The target was 16S rRNA aminocarboxypropyltransferase from Nitrososphaerota.

Target sequence: MRVCVVLYGQDDPKKCTAARLARSGLARAVRRPARNAILLDPFAPRVLLPPDAGLGPVTCIDCSWKKAGESFAPGMPGTRRRLPPLLAGNPVNYSRQNMLSTAEALAAALYILGRRARAEEMMDKFRWGHTFLELNRNLLDEYASMRDESEIGPVLREYGLREVPPPADGSR

Starting minibinder sequence: GKKFKAFLALFIETFFELVAEAIKAVFGDDFYDLIDDFTADDHDFEYHKDDDSLESRLEDLAKLLKKFTDSLAEFLKHFFANA

Structure prediction before any mutation:
Amino acid sequence: MRVCVVLYGQDDPKKCTAARLARSGLARAVRRPARNAILLDPFAPRVLLPPDAGLGPVTCIDCSWKKAGESFAPGMPGTRRRLPPLLAGNPVNYSRQNMLSTAEALAAALYILGRRARAEEMMDKFRWGHTFLELNRNLLDEYASMRDESEIGPVLREYGLREVPPPADGSR
Amino acid sequence: GKKFKAFLALFIETFFELVAEAIKAVFGDDFYDLIDDFTADDHDFEYHKDDDSLESRLEDLAKLLKKFTDSLAEFLKHFFANA
């Protein structure tokens, strides 16, 4: 399964997790998603679950939170999916519930779609990466065993979690 | 439940593990690489990379740890409000 990132160059390249993945060869930088891509979109109506594994490359758009609405416009190619609820591994992001860095989002998608070793390799590039997988391991294992999103609610209740909408300003 | 308590305990444990890693890095060769990793999504985080002294490192560490604790406090406030 290929992993792609769309880079708009909005951020300092040293601080951009998508650019770091591209520089390390763990993701391919592309100008736009492929038609058959799984496009990770926090506003998508459908949740990414294992039946999606037959679709194309997992793709994330690296943009500032202020431009997220433009990046996920209806004309953007790909099959849009949102991640089920997960906690950020990086403590600076805890207050933004269900908002993951690009690297965390791609690793979670790979894990849910049955590519656990790839998710682990990707997270090894970051100091908080092993923490992200450790913290979310049980949730990711639950999601990776699901067939439809009606199964999510009961699992969240067991963990004391609920699905939180993305911020209205389009932040990731 | 039992999963709720175990999850919260793991969350707190992993938080302090990362705090300890950040503190230890202040004396290492990779301190500002660590700062870059933890502030990847924070473009307003200013630090003293060009003035690399122990005093500057401790000041930058204090700023990072304040962000850690503020973010944790806000998460816990919402987590227990929704539990």

All structures and binding effects described here were predicted by computation, and none was measured experimentally.

Following F38→Y in the starting binder, the complex showed essentially unchanged predicted binding. In helix 2, tyrosine kept the backbone hydrogen bond to target N90 and the contacts with P91 and W128, but lost contact with R127. Its hydroxyl found no partner on the target, and F38 was retained.

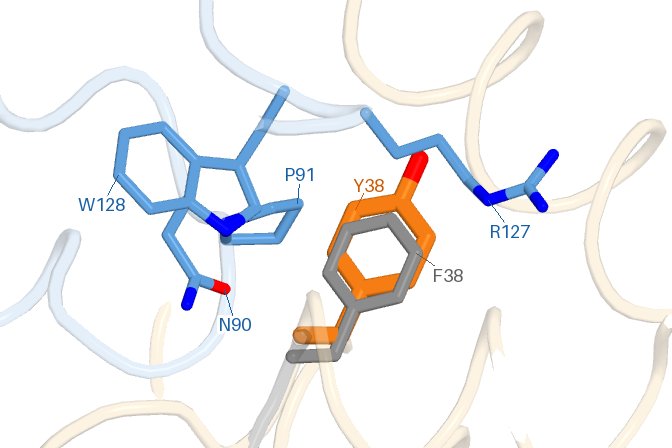
F38→Y is shown with target N90, P91, R127 and W128, with the old side chain gray, the new one orange and target residues blue. In every panel, a dashed line is a polar contact in that particular model; only those that persist from model to model count as bonds in the text.

With F11→V in helix 1, predicted binding went up. Valine still touched target Y94 and L135 and added a backbone hydrogen bond to Y94, which binder T14 now also reached. The smaller side chain may have let the helix settle against this target loop. This mutant became the best design so far.

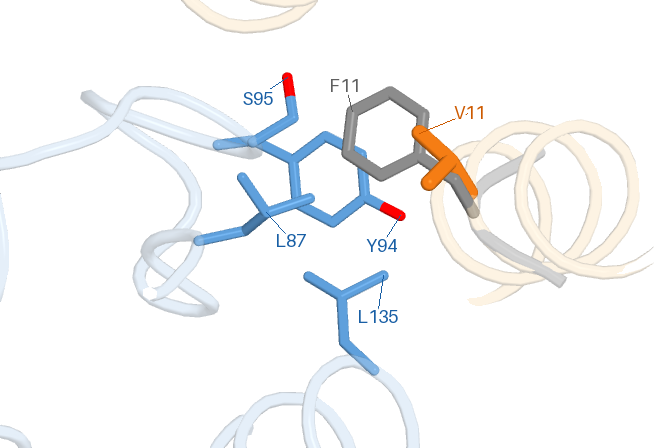
F11→V is shown with target L87, Y94, S95 and L135.

According to the structural model, adding T14→K greatly increased binding. Lysine preserved the contacts with target Y94 and T131 and extended to E134, forming a salt bridge. Its length and positive charge probably suited this acidic site, which also lay near the binder's own acidic E17. The replacement was carried forward alongside V11.

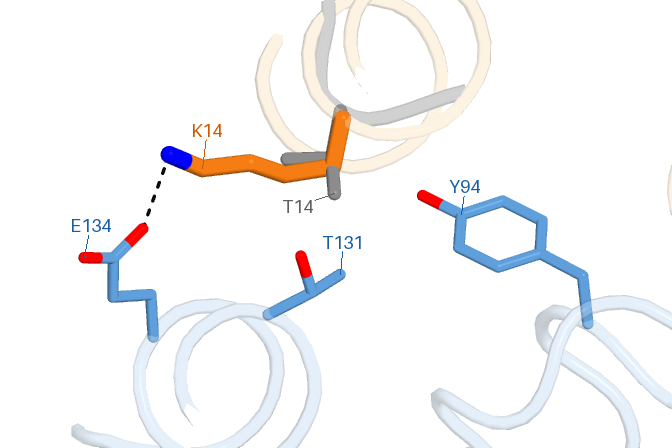
T14→K is shown with target Y94, T131 and E134.

When F38→Y was tried again, now in the best design so far, predicted binding held steady. This time the ring stayed against target P91 and R127 and lost W128. Tyrosine offered no advantage in either background and was left out.

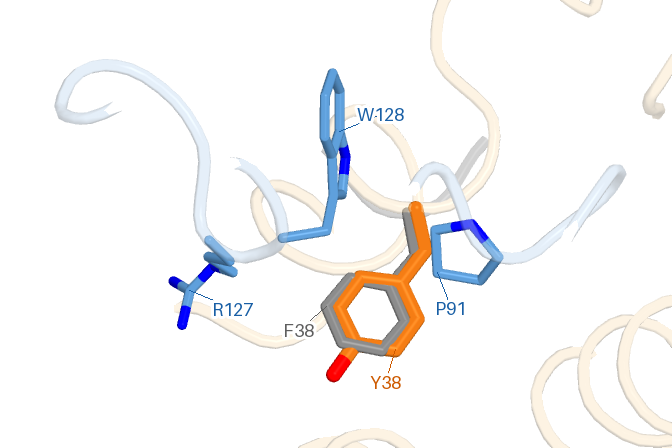
F38→Y is shown with target P91, R127 and W128.

In terms of predicted binding, K14→W in the binder was a large step backward. Tryptophan lay against target T131, E134 and L135 but gave up the salt bridge and the Y94 contact. Binder V11 and F15 also lost their backbone hydrogen bonds to target Y94. Both the missing charge and the disturbance around Y94 may have contributed, and lysine stayed.

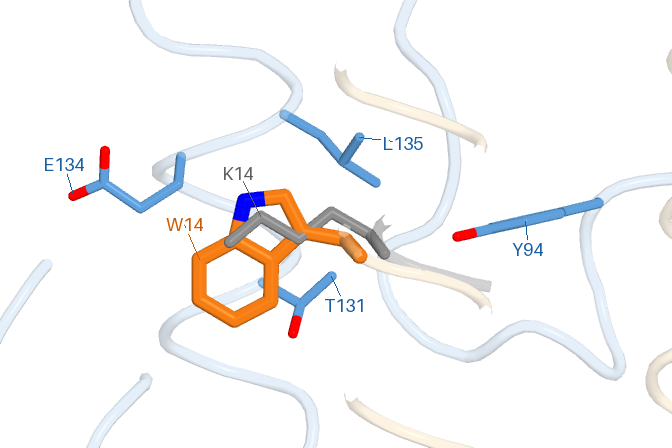
K14→W is shown with target Y94, T131, E134 and L135.

Following D37→K/A40→L, the modelled complex showed severely impaired binding. Binder D37, in helix 2, had formed salt bridges with target R20 and R127, whereas lysine put a positive charge beside R127. Binder D30 lost its bridge to that arginine too. In the adjoining binder loop, L40 kept alanine's contact with target W128 and added K15, T17 and F126. Charge reversal was a plausible cause, although neither replacement was tested alone. Both were dropped.

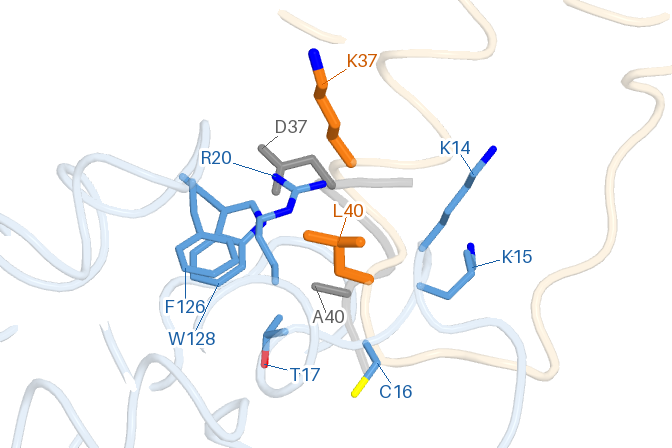
D37→K/A40→L is shown with target K15, T17, R20, F126, W128 and their neighbors.

With L72→F in helix 3, predicted binding stayed put. Either hydrophobic side chain rested against target Y94, and the larger ring reached nothing new. Elsewhere, binder D37 lost its salt bridge to target R127 without an evident net cost. L72 was kept.

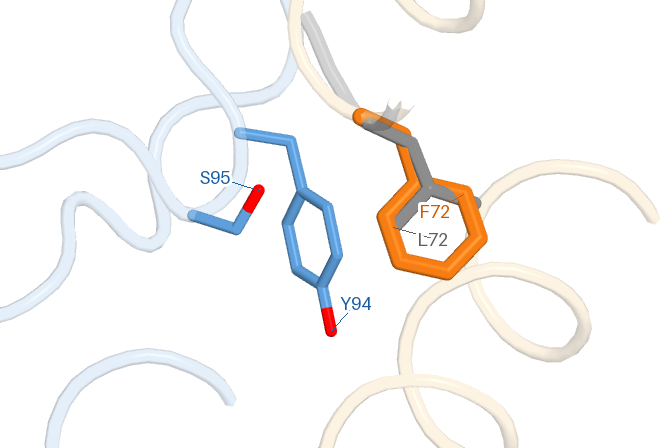
L72→F is shown with target Y94 and S95.

The model indicated that V11→W/F79→T sharply decreased binding. W11 kept valine's interactions with target Y94 and L135 and added S95, but T79 in helix 3 lost phenylalanine's hold on target G160 and L161. Binder S71 and N82 also shed contacts. Crowding at position 11 or a loosened helix 3 could have been responsible, and the paired change did not distinguish them. The mutant was set aside.

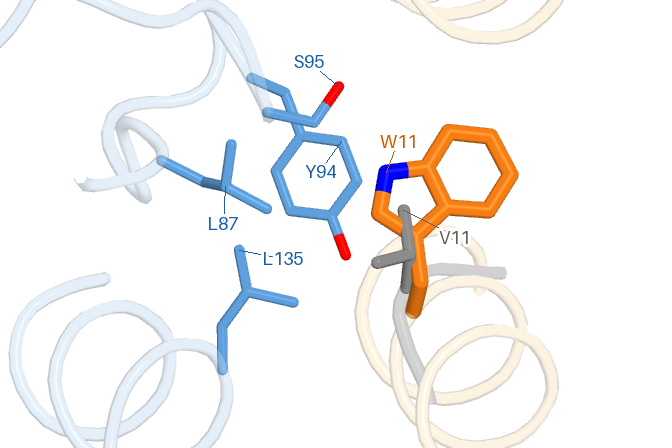
V11→W is shown with target L87, Y94, S95 and L135.

When K14→R was introduced into the best design so far, computed binding remained about level. Arginine kept the salt bridge to target E134 and the contact with T131, while exchanging Y94 for L135. Lysine stayed, but the comparison with threonine and tryptophan suggested that a long, positively charged side chain was what mattered here.

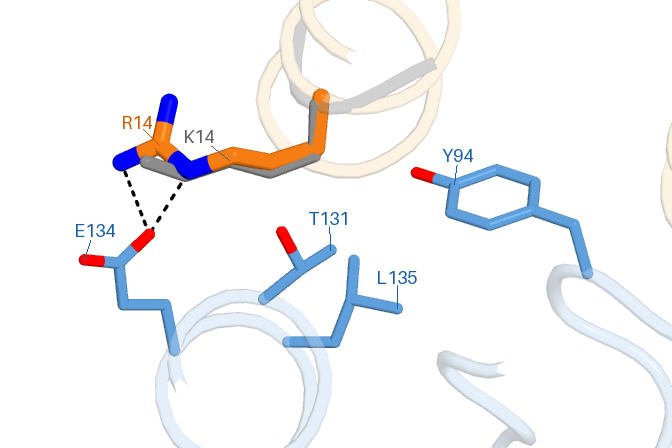
K14→R is shown with target Y94, T131, E134 and L135.

For predicted binding, L64→V was neither a gain nor a loss. This helix 3 leucine had only grazed target V92, and valine made no lasting contact, so there was probably little to lose. The replacement was not adopted.

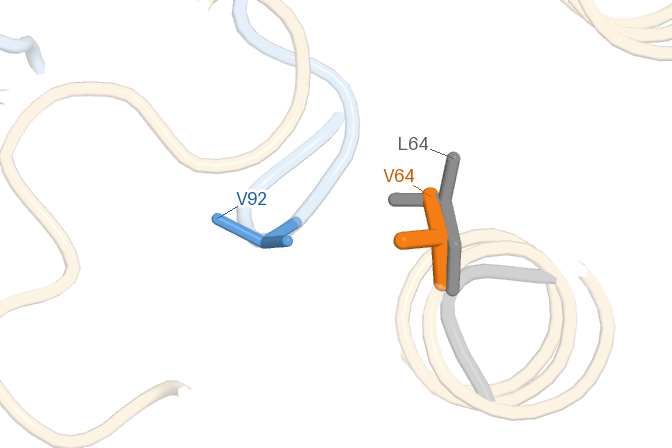
L64→V is shown with target V92.

Following the loop replacements D42→F/F45→D, the complex showed much the same predicted binding. Both positions lost backbone hydrogen bonds to target K15. F42 kept the contact with target V92 and spread across N90, M99, L100 and S101, while D45 had no stable partner. Gains and losses may have cancelled, and neither replacement was kept.

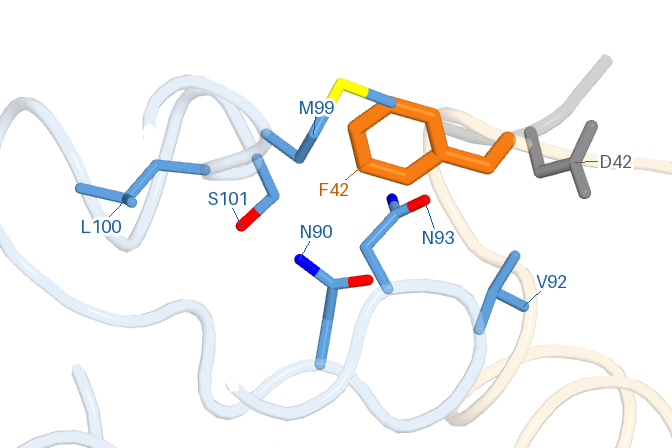
D42→F is shown with target N90, V92, N93, M99, L100 and S101.

With T39→L/H43→E, predicted binding went down. Binder H43 had hydrogen-bonded to target D11, whereas glutamate touched S64 and placed a negative charge near D11. Binder position 39 switched from target V92 to K15. Trading a hydrogen bond for repulsion could explain the decline, though the leucine might also have contributed. The pair was discarded.

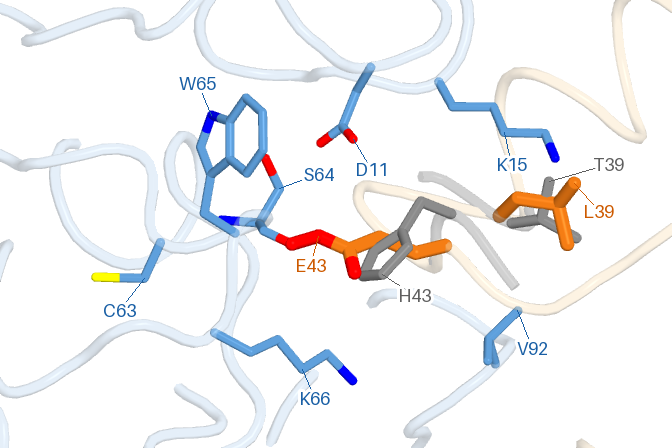
T39→L/H43→E is shown with target D11, K15, S64, V92 and nearby residues.

According to the model, E74→Q left binding largely unaffected. Glutamine in helix 3 stayed against target R96 and added a hydrogen bond to it, perhaps worth no more than glutamate's general attraction to arginine. E74 remained.

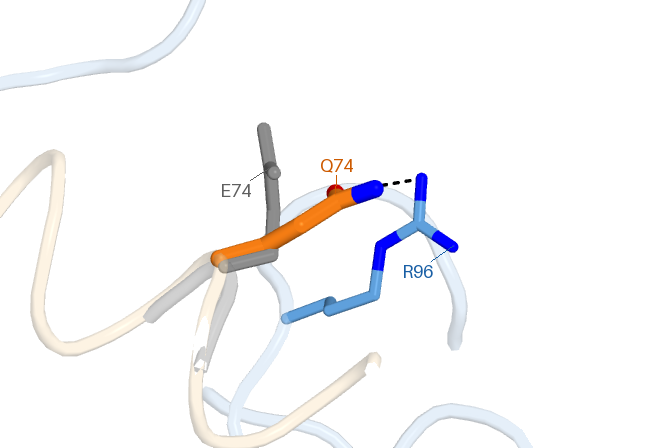
E74→Q is shown with target R96.

When F68→M/H78→E was introduced into helix 3, predicted binding improved. Methionine kept the contact with target P91 but released Y94, and binder S71 traded a hydrogen bond to the backbone of target V92 for bonds to those of N93 and Y94. H78 had made no persistent contact, while E78 just brushed target R162 and V164. A flexible methionine may have eased the fit, and glutamate may have complemented the arginine's charge, but neither effect was isolated. This mutant became the best design so far.

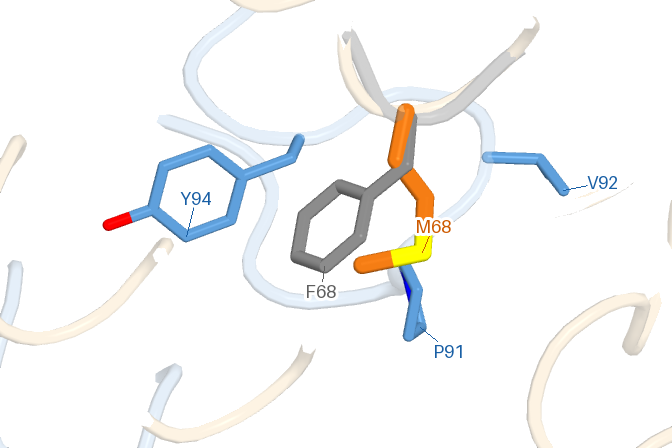
F68→M is shown with target P91, V92 and Y94.

In terms of modelled binding, F4→N was on a par with the best design so far. Asparagine in helix 1 preserved both the main-chain hydrogen bond with target E158 and the contact with Y159, suggesting that the ring was dispensable. The replacement was not carried forward.

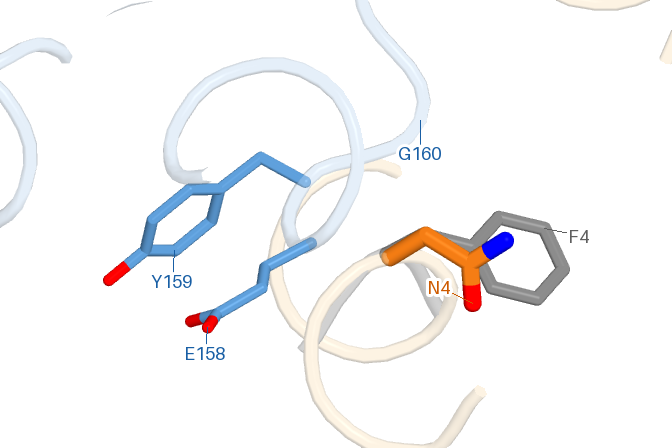
F4→N is shown with target E158, Y159 and G160.

Following D42→L/F79→Y, the complex showed no appreciable change in predicted binding. L42 reproduced aspartate's backbone hydrogen bond to target K15 and its contact with V92. Y79 stayed against target G160 and L161 and added a hydrogen bond to the Y159 backbone. Losses elsewhere, including the bond from binder N82 to target R162, may have offset this. Neither replacement was retained.

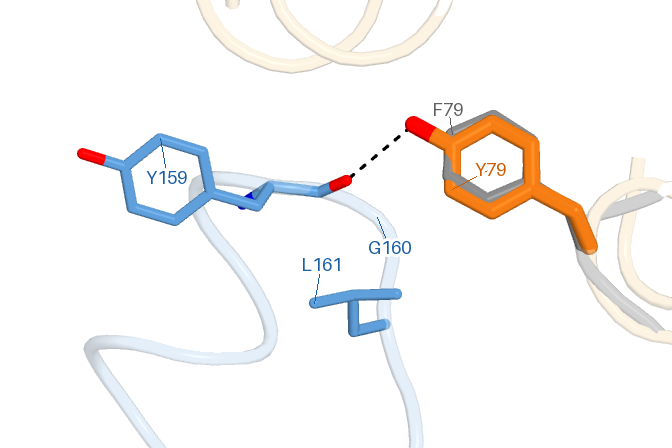
F79→Y is shown with target Y159, G160 and L161.

The best design overall carried F11→V/T14→K/F68→M/H78→E. It was predicted to bind far better than the start, and its interface was modelled with confidence.

Final sequence: GKKFKAFLALVIEKFFELVAEAIKAVFGDDFYDLIDDFTADDHDFEYHKDDDSLESRLEDLAKLLKKMTDSLAEFLKEFFANA

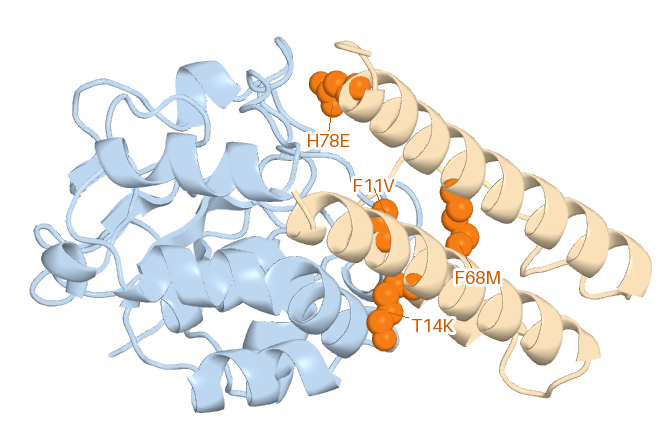
The whole final complex is shown with the target pale blue, the binder pale orange and the side chains that differ from the start as orange spheres.

Against this target, the predictions most clearly favored a long, positive side chain at binder position 14, either lysine or arginine, paired with target E134. At position 11 they preferred compact valine to phenylalanine beside target Y94 and L135. Methionine at 68 and glutamate at 78 were favored as a pair. Hydrophobic binder residues carried much of the remaining interface: F15, L18 and L72 around target Y94, F38 against P91 and W128, and F7 and F79 against L161. Of these, F7, F15 and L18 were never varied, while positions 4, 38, 42, 64, 72 and 74 tolerated the replacements tried.

On the less certain evidence of double mutants, the predictions also favored an acid at binder position 37 facing target R20 and R127, a hydrogen-bond donor at 43 facing target D11, and an aromatic ring at 79. They argued against tryptophan at binder position 14 and, more tentatively, against tryptophan at 11, positive charge at 37, negative charge at 43 and a small polar residue at 79. Touching more of the target was not in itself enough to improve predicted binding.